# Side-chain substitutions in a minibinder against a ribosomal RNA methyltransferase

An arginine, set in a loop beside a run of hydrophobic side chains, is the most distinctive residue of the site examined here. It belongs to the target, bacterial ribosomal RNA small subunit methyltransferase E. All structures and outcomes below were predicted by computation, and none was checked by experiment.

Target sequence: MPTFFVNRENISGDTAVLSGTEAGHMLRAVRLGPGDSFFAFDEEGKRYRMRILEATSRSLRAEVLETWPPEPPPEVAVTLLVGLPKADKMDFILEKATELGCSRVAPFRSSRTIPRIDAQDAKRRRTRWERVALAAAKQCGSARVPEIPGLLSYPEALALAASSEARIVFYEGERRFGLKEALSGRGGARSVALLIGPEGGFSEDEVREAERAGFVRAGLGQRILRVETASIAAVSMVMYHFGNP

Starting binder: MSFREEFTFFALVEILQEIAENENFTEEEREKARQAKAELEEAKDKGQFRLLRSLLREFAKLIFDILS

Co-folded model of the target and the binder:
């Protein structure tokens, strides 16, 4: 269910005023009116249940019925590093990673990356990816938007992961050591970096480079999964391994 | 149901759907994925949130087992 955004400055005591484009959408597209209830969040992640008291064509006044503090951060901070996939698959990955509570998400270029991107296009794509993540946060009622450093080189991706206590690279050649096994003995980690290859996977040299940077190999059936599904599965499994729903 | 549980639900449904449609998995694996997806969806639709929480844990494990 979509949740609406309200600036904290527009909340006074138990009353809020929403105006402009957001209010217009609520009133005309969603068809809310006086007496209807809705959820909202502010720029600091505080959440509200509100009821519309009165409305015009482009503005509404609502009473705050309930409030909740911002959702606490996940117990584990997840960094998702994914080889830049084809088409708009990156948008889907960002949408789902944001919903799952990732702390950082960045695509990277590697030897098997198919899309060719110049510096100007990389800048435009970073802006787009930030918008996709923000929209996903609004859709799920979370103020928590992952950090998006933009398109990284492979060495930059490995360097970004250095701040994570656990680092896992998913390699299709690894058939005996799964994610469950890779997380074994790491139950105390508070941060995890997940390295997922593009559709073509990783070269052997790239996996060795990741291992030298402290990554542990794992299999996740990447040979038979789409990159977007492998990414979502890896994040989901780490989030559930650390038991913080 | 917490926000995190709700979005975990959507993520697991997506994964189960890909497994169910992917011919690289065995028919047994595909059938298990279809059944798990249906159970998650039914529990959510009926507001059975204690059951849903249990199923999320169970089917996260199922996905691990299939993908391992």
């Amino acid at each position: 269910m979509p949740t609406f955004f309200v600036n904290r400055e527009n909340i006074s005591g138990d009353t809020a005023v929403l105006s402009g484009t957001e209010a217009g959408h609520m009133l005309r597209a969603v068809r809310l009116g006086p007496g209807d209830s809705f959820f909202a969040f502010d720029e600091e992640g505080k959440r509200y249940r509100m009821r519309i008291l009165e409305a015009t064509s482009r503005s509404l006044r609502a009473e705050v019925l309930e409030t909740w503090p911002p959702e606490p951060p996940p117990e584990v901070a997840v960094t998702l590093l994914v080889g830049l996939p084809k088409a708009d698959k990156m948008d889907f990955i960002l949408e789902k990673a944001t919903e799952l509570g990732c702390s950082r998400v960045a695509p990277f270029r590697s030897s098997r990356t198919i899309p060719r991107i110049d510096a100007q296009d990389a800048k435009r794509r970073r802006t787009r990816w930030e918008r996709v993540a923000l929209a996903a946060a609004k859709q799920c009622g979370s103020a928590r938007v992952p950090e998006i450093p933009g398109l990284l080189s492979y060495p930059e991706a490995l360097a970004l992961a250095a701040s994570s206590e656990a680092r896992i690279v998913f390699y299709e050649g690894e058939r005996r050591f799964g994610l469950k096994e890779a997380l074994s003995g790491r139950g105390g980690a508070r941060s995890v970096a997940l390295l997922i290859g593009p559709e073509g996977g990783f070269s052997e040299d790239e996996v060795r480079e990741a291992e030298r940077a402290g990554f542990v190999r794992a299999g996740l059936g990447q040979r038979i999964l789409r990159v977007e599904t492998a990414s979502i599965a890896a994040v989901s499994m780490v989030m559930y391994h650390f038991g913080n729903p | 149901m917490s926000f995190r549980e709700e979005f975990t639900f959507f993520a697991l449904v997506e994964i189960l759907q890909e497994i169910a449609e992917n011919e690289n998995f065995t028919e047994e694996e595909r059938e298990k994925a279809r059944q798990a997806k249906a159970e998650l969806e039914e529990a959510k639709d009926k507001g059975q949130f204690r059951l849903l929480r249990s199923l999320l844990r169970e089917f996260a494990k199922l996905i691990f087992d299939i993908l391992s």

The binder had 68 residues, so every higher number denotes a target residue. Its first helix ran past the target's Cys140, Leu100 and Ile232 toward that arginine, Arg226, while its third helix lay against Met237 and Tyr240. Each design was made from, and compared with, the parent sequence, meaning the best binder up to that point.

## 1. Position 15

Substituting isoleucine 15 to threonine was predicted to be damaging. In the first helix, Ile15 had packed against the target's Ile232 and Ala233, and with threonine the binder could not be placed reliably. A smaller side chain bearing a hydroxyl group probably suited this nonpolar patch poorly.

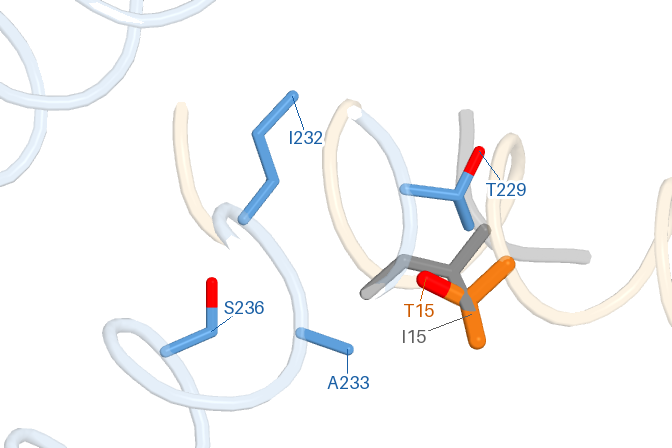
Isoleucine 15 to threonine near Thr229, Ile232, Ala233 and Ser236, with the old side chain gray, the new one orange and target residues blue. The close-ups each come from a single predicted structure, whose polar contacts are dashed; some don't hold up in repeat predictions, and the text doesn't count them.

## 2. Position 14

Changing glutamate 14 to isoleucine proved advantageous in the prediction and was carried forward. This first-helix glutamate had rested on the target's Phe92, whereas isoleucine only grazed Phe92, Lys96 and Ile232. Such light contact does not explain the gain, although removing a charge from beside an aromatic ring may have helped.

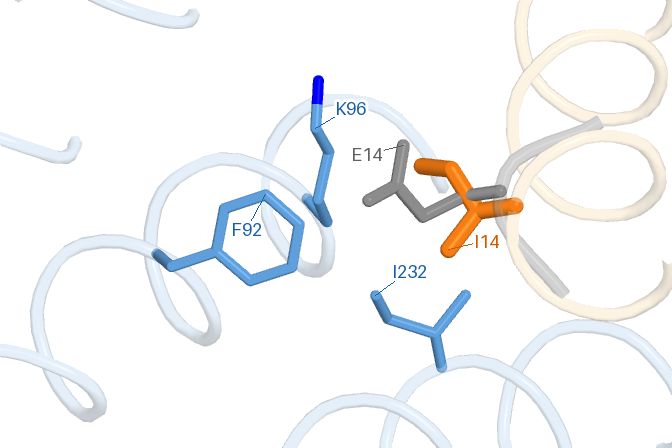
Glutamate 14 to isoleucine, with Phe92, Lys96 and Ile232 of the target.

## 3. Position 60

With alanine 60 to leucine, the binder was predicted to bind more tightly, and this became the parent sequence. Both side chains reached from the third helix to the target's Tyr240, but the larger leucine presumably covered more of the ring. Elsewhere, the binder's Phe3 gained contact with Cys140.

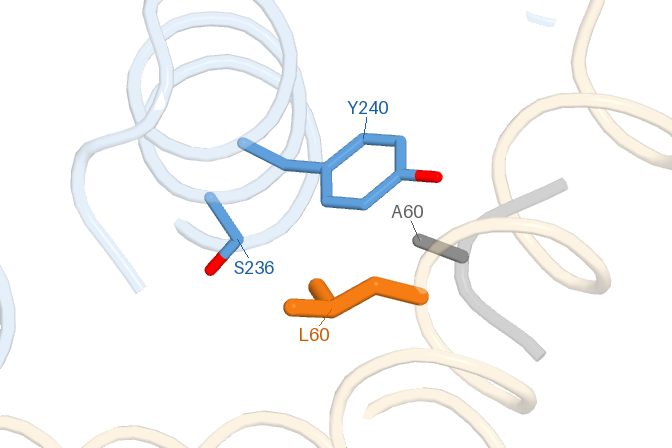
Alanine 60 to leucine beside the target's Ser236 and Tyr240.

## 4. Positions 15, 18 and 67

Combining isoleucine 15 to phenylalanine, glutamate 18 to leucine and leucine 67 to isoleucine was predicted to be severely damaging. No dependable binding mode emerged. In the parent sequence, Ile15 had fitted against Thr229, Ile232 and Ala233, Glu18 had hydrogen-bonded to Thr229 and the Arg226 backbone, and Leu67, ending the third helix, had lain on Leu220, Leu225 and Met237. Crowding, lost hydrogen bonds or altered branching could each have been responsible.

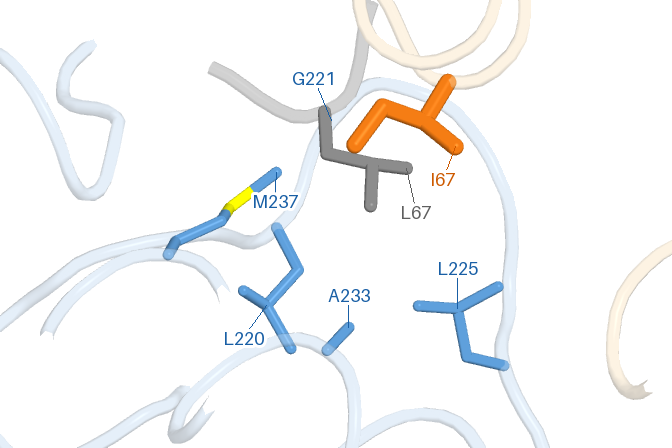
Leucine 67 to isoleucine among the target's Leu220, Gly221, Leu225, Ala233 and Met237.

## 5. Positions 3, 7 and 11

Phenylalanine 3 to tyrosine, phenylalanine 7 to isoleucine and alanine 11 to tyrosine together gave a design far inferior by the score. Tyr3 still touched the target's Cys140, but position 7 left Glu99 and Cys140 for Leu100. Tyr11 spread beyond alanine's partner, Leu100, to Lys96 and Ile232. Further along, Ile15 lost Ile232, and Glu18 gained a salt bridge to Arg226 but lost its hydrogen bond to that residue's backbone. The added bulk may have displaced the first helix, though no substitution was isolated.

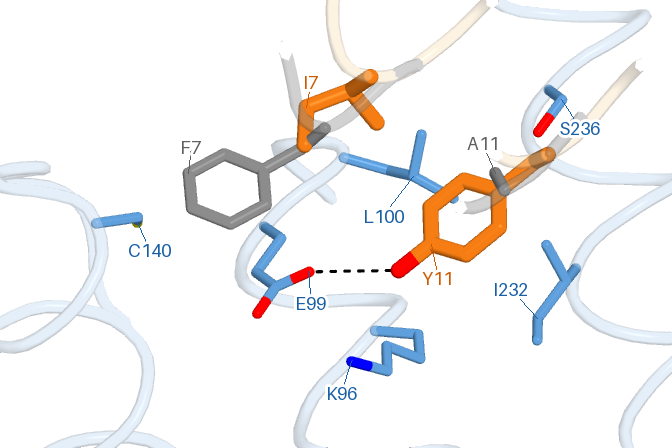
Alanine 11 to tyrosine and phenylalanine 7 to isoleucine, with the target's Lys96, Glu99, Leu100, Cys140 and Ile232.

## 6. Positions 7 and 63

The pairing of phenylalanine 7 to histidine with isoleucine 63 to leucine was predicted to be advantageous, and both were retained. Histidine preserved the ring's packing on Glu99 and Cys140 and added a hydrogen bond to Glu99, which phenylalanine cannot form. In the third helix, Leu63 met Met237 as isoleucine had. Glu18 also gained a salt bridge to Arg226, and the binder's Ser68 bonded to the Leu179 backbone. The credit could not be divided between the substitutions.

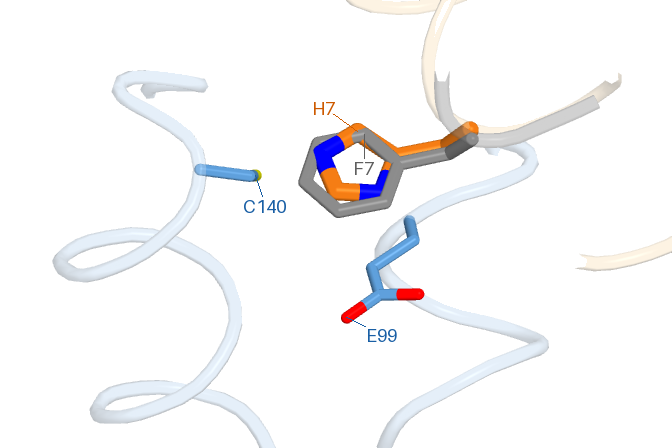
Phenylalanine 7 to histidine next to the target's Glu99 and Cys140.

## 7. Positions 2, 3 and 63

Weaker binding was predicted for serine 2 to lysine, phenylalanine 3 to arginine and leucine 63 to valine in combination. Position 2 made no lasting target contact in either form. Arg3 exchanged packing on Cys140 for hydrogen bonds to the backbone of Cys140 and Gly141, while the shorter Val63 scarcely reached Met237. Three other contacts disappeared, including the bond from His7 to Glu99, suggesting a generally looser fit.

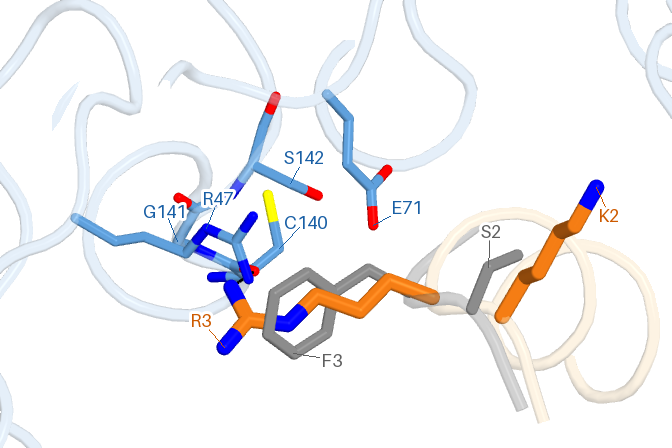
Phenylalanine 3 to arginine and serine 2 to lysine, with the target's Arg47, Glu71, Cys140, Gly141 and Ser142.

## 8. Positions 5, 18 and 64

A design carrying glutamate 5 to aspartate, glutamate 18 to aspartate and phenylalanine 64 to methionine was inferior by the score. Asp5, in the first helix, no longer reached Pro245. Asp18 kept the Arg226 salt bridge and the Thr229 hydrogen bond but lost the Arg226 backbone and Leu225. In the third helix, Phe64 had spanned Leu179, Lys180, Met237 and Tyr240, of which methionine retained only Met237. All three positions thus gave up contacts, and any might have contributed.

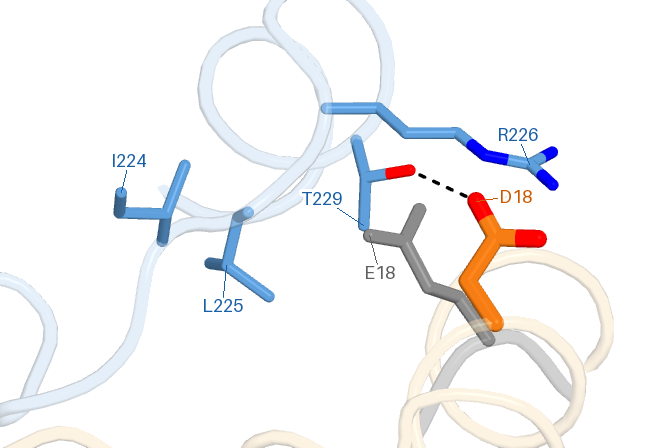
Glutamate 18 to aspartate beside the target's Ile224, Leu225, Arg226 and Thr229.

## 9. Position 18

On its own, glutamate 18 to asparagine was predicted to weaken binding. Asparagine still hydrogen-bonded to Arg226 and Thr229, but being neutral and shorter, it formed no salt bridge and missed Leu225. Polarity seemed only a partial replacement for the charge and reach of glutamate.

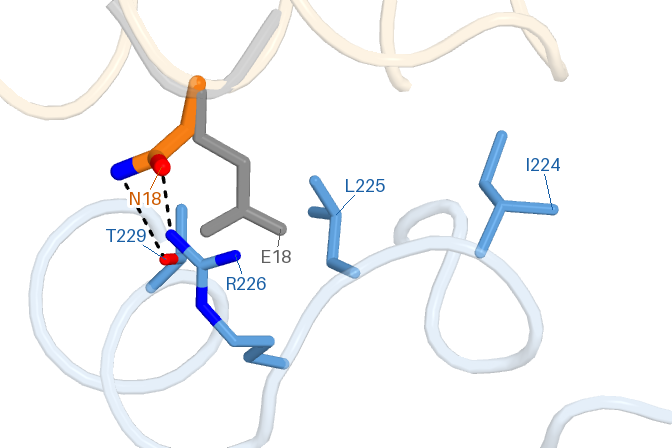
Glutamate 18 to asparagine, with Ile224, Leu225, Arg226 and Thr229 of the target.

## 10. Position 61

The substitution lysine 61 to tyrosine was damaging in the prediction. From the third helix, lysine had only brushed Tyr240, and tyrosine packed against it. However, the binder's Ile14 lost contact with Phe92, Leu67 with Met237, and Glu29 its salt bridge to Arg223. These distant losses may have outweighed the local gain.

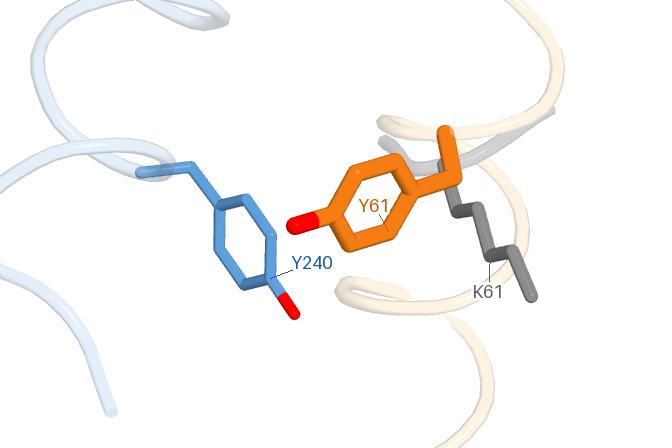
Lysine 61 to tyrosine beside the target's Tyr240.

## 11. Positions 2, 25 and 60

Much weaker binding was predicted when serine 2 to glutamate, phenylalanine 25 to serine and leucine 60 to lysine were combined. Position 2 again had no steady partner. In the loop after the first helix, Phe25 had packed on Arg223 and Leu225, whereas serine offered only a hydrogen bond to Arg223. Lys60 kept Tyr240 and bonded to the Pro245 backbone, but gave up Ser236. Replacing two hydrophobic side chains with polar ones was a plausible cause, though their shares were unknown.

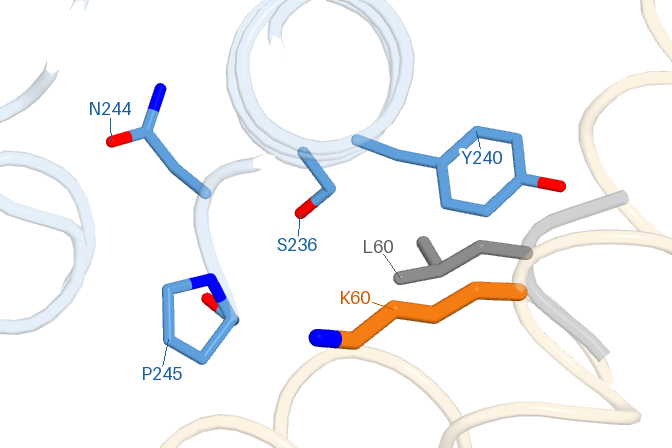
Leucine 60 to lysine among the target's Ser236, Tyr240, Asn244 and Pro245.

## 12. Positions 8 and 57

Threonine 8 to isoleucine with arginine 57 to alanine scored below the parent sequence. In the first helix, Thr8 had grazed Leu100 and Pro245, and isoleucine grazed only Leu100. In the third, Ala57 packed on Tyr240, which arginine had hardly met. The binder's loop shifted its contacts from Arg223 toward Ile224, and Ile14 lost Phe92. The local contacts offered no clear explanation.

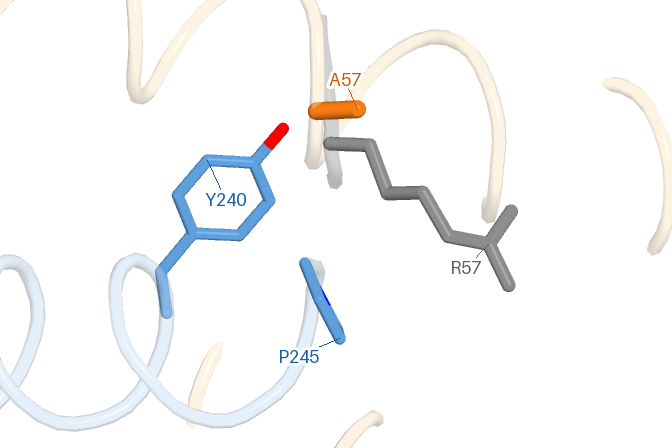
Arginine 57 to alanine near the target's Tyr240 and Pro245.

## 13. Position 5

Glutamate 5 to glutamine was predicted to be tolerated, leaving the parent sequence in place. Both side chains packed on Pro245, so the negative charge appeared dispensable here.

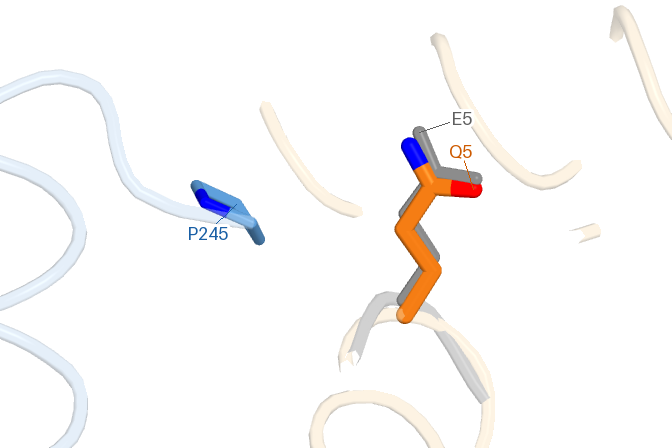
Glutamate 5 to glutamine beside the target's Pro245.

## 14. Position 3

Made alone, phenylalanine 3 to arginine left the score essentially unchanged and was not adopted. Arginine kept the packing on Cys140 and added a hydrogen bond to its backbone. This suggested that the loss in design 7 arose from the accompanying substitutions, more plausibly Val63, or from their combination.

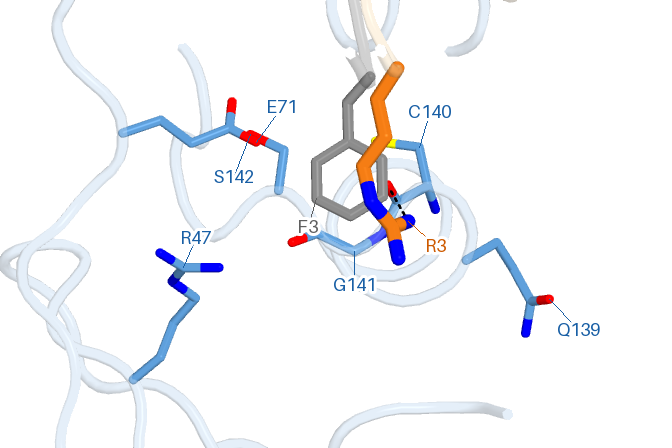
Phenylalanine 3 to arginine, with the target's Arg47, Glu71, Gln139, Cys140, Gly141 and Ser142.

## 15. Position 18

For glutamate 18 to isoleucine, the predicted damage was severe. The model no longer settled on a trustworthy complex. Isoleucine can form neither the salt bridge to Arg226 nor the hydrogen bonds to its backbone and Thr229. The milder loss with asparagine implied that these polar groups needed a polar partner.

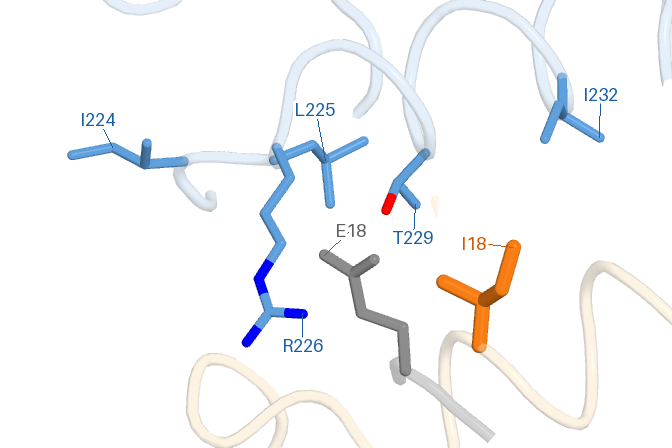
Glutamate 18 to isoleucine among the target's Ile224, Leu225, Arg226, Thr229 and Ile232.

## 16. Positions 24, 59 and 61

Asparagine 24 to glycine, phenylalanine 59 to aspartate and lysine 61 to glutamate were jointly superior by the score, and all three entered the parent sequence. Glu61 formed a salt bridge with Lys180 and both packed on and hydrogen-bonded to Tyr240. The starting lysine had placed a like charge near Lys180, so charge reversal was a plausible, though not isolated, source of the gain. Position 59, in the same helix, had no steady target contact before or after. In the loop, Gly24 lost a backbone hydrogen bond to Arg223, and Phe25 moved from Arg223 to Ile224.

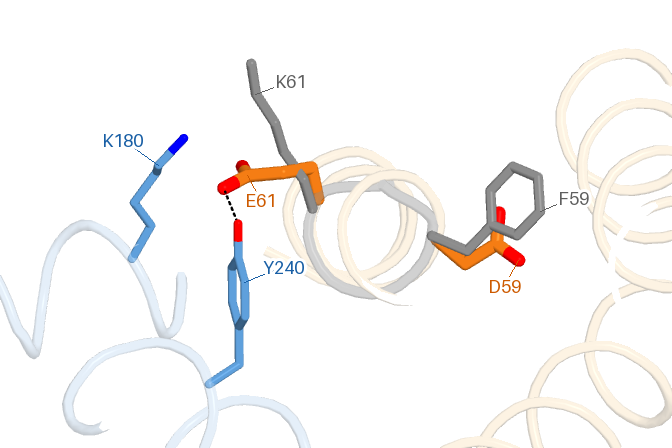
Lysine 61 to glutamate and phenylalanine 59 to aspartate, with the target's Lys180 and Tyr240.

## 17. Positions 18, 64 and 67

Introducing glutamate 18 to arginine, phenylalanine 64 to methionine and leucine 67 to glutamate was predicted to be highly damaging. The binder's placement became uncertain, so only inference was possible. Arg18 would bring a like charge to Arg226, Met64 would remove a broadly packed ring, and Glu67 would put a charge against Leu220 and Leu225.

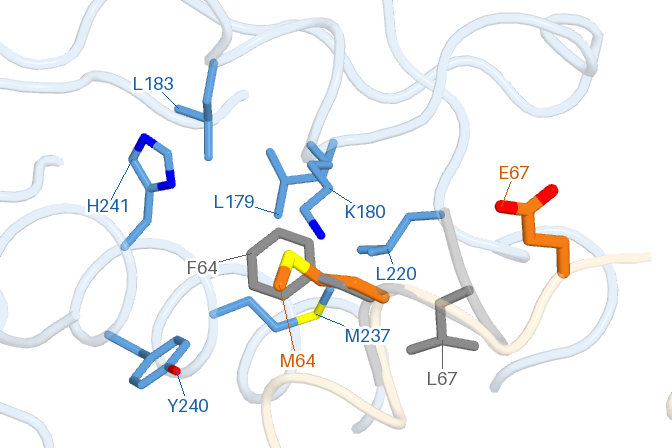
Phenylalanine 64 to methionine and leucine 67 to glutamate, laid onto the earlier design's pose near the target's Leu179, Lys180, Leu183, Leu220, Met237 and Tyr240.

## The resulting binder and the requirements of the site

Design 16 was the best overall, far superior to the start by the score, with a confidently predicted interface. It carried His7, Ile14, Gly24, Asp59, Leu60, Glu61 and Leu63.

Final binder: MSFREEHTFFALVIILQEIAENEGFTEEEREKARQAKAELEEAKDKGQFRLLRSLLREDLELLFDILS

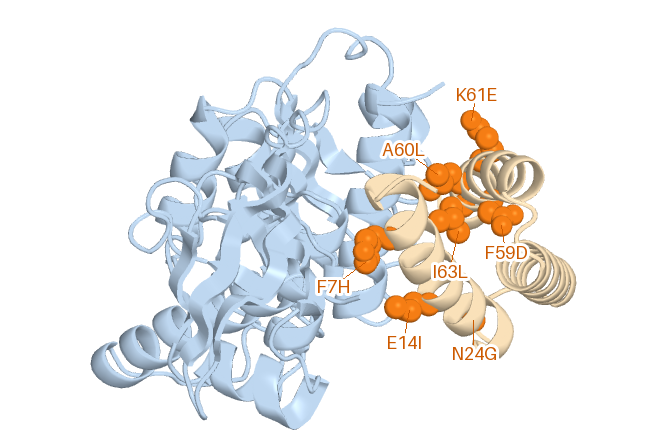
The final complex, with the target pale blue, the binder pale orange and side chains differing from the start as orange spheres.

The predictions favored glutamate at binder position 18, with the charge and length to engage Arg226, its backbone and Thr229. Around it they favored hydrophobic packing, with Ile15 on Ile232 and Ala233, Ile14 by Phe92, and Leu60 on Ser236 and Tyr240. Evidence from combined substitutions also supported a small residue at 11, Phe25 on Ile224 and Leu225, Leu63 on Met237, Phe64 across Leu179, Leu183, Met237 and Tyr240, and Leu67 on Leu220 and Leu225. It likewise favored an acid at 61 facing Lys180 and histidine at 7 beside Glu99, although the histidine's hydrogen bond was absent from the final model.

Positions 3 and 5 each accepted an alternative. The changes to avoid, as predicted, were a shorter or nonpolar residue at 18, threonine at 15 and tyrosine at 61, and, less certainly, added bulk at 11 or 15 and charges within the hydrophobic contacts at 60 and 67.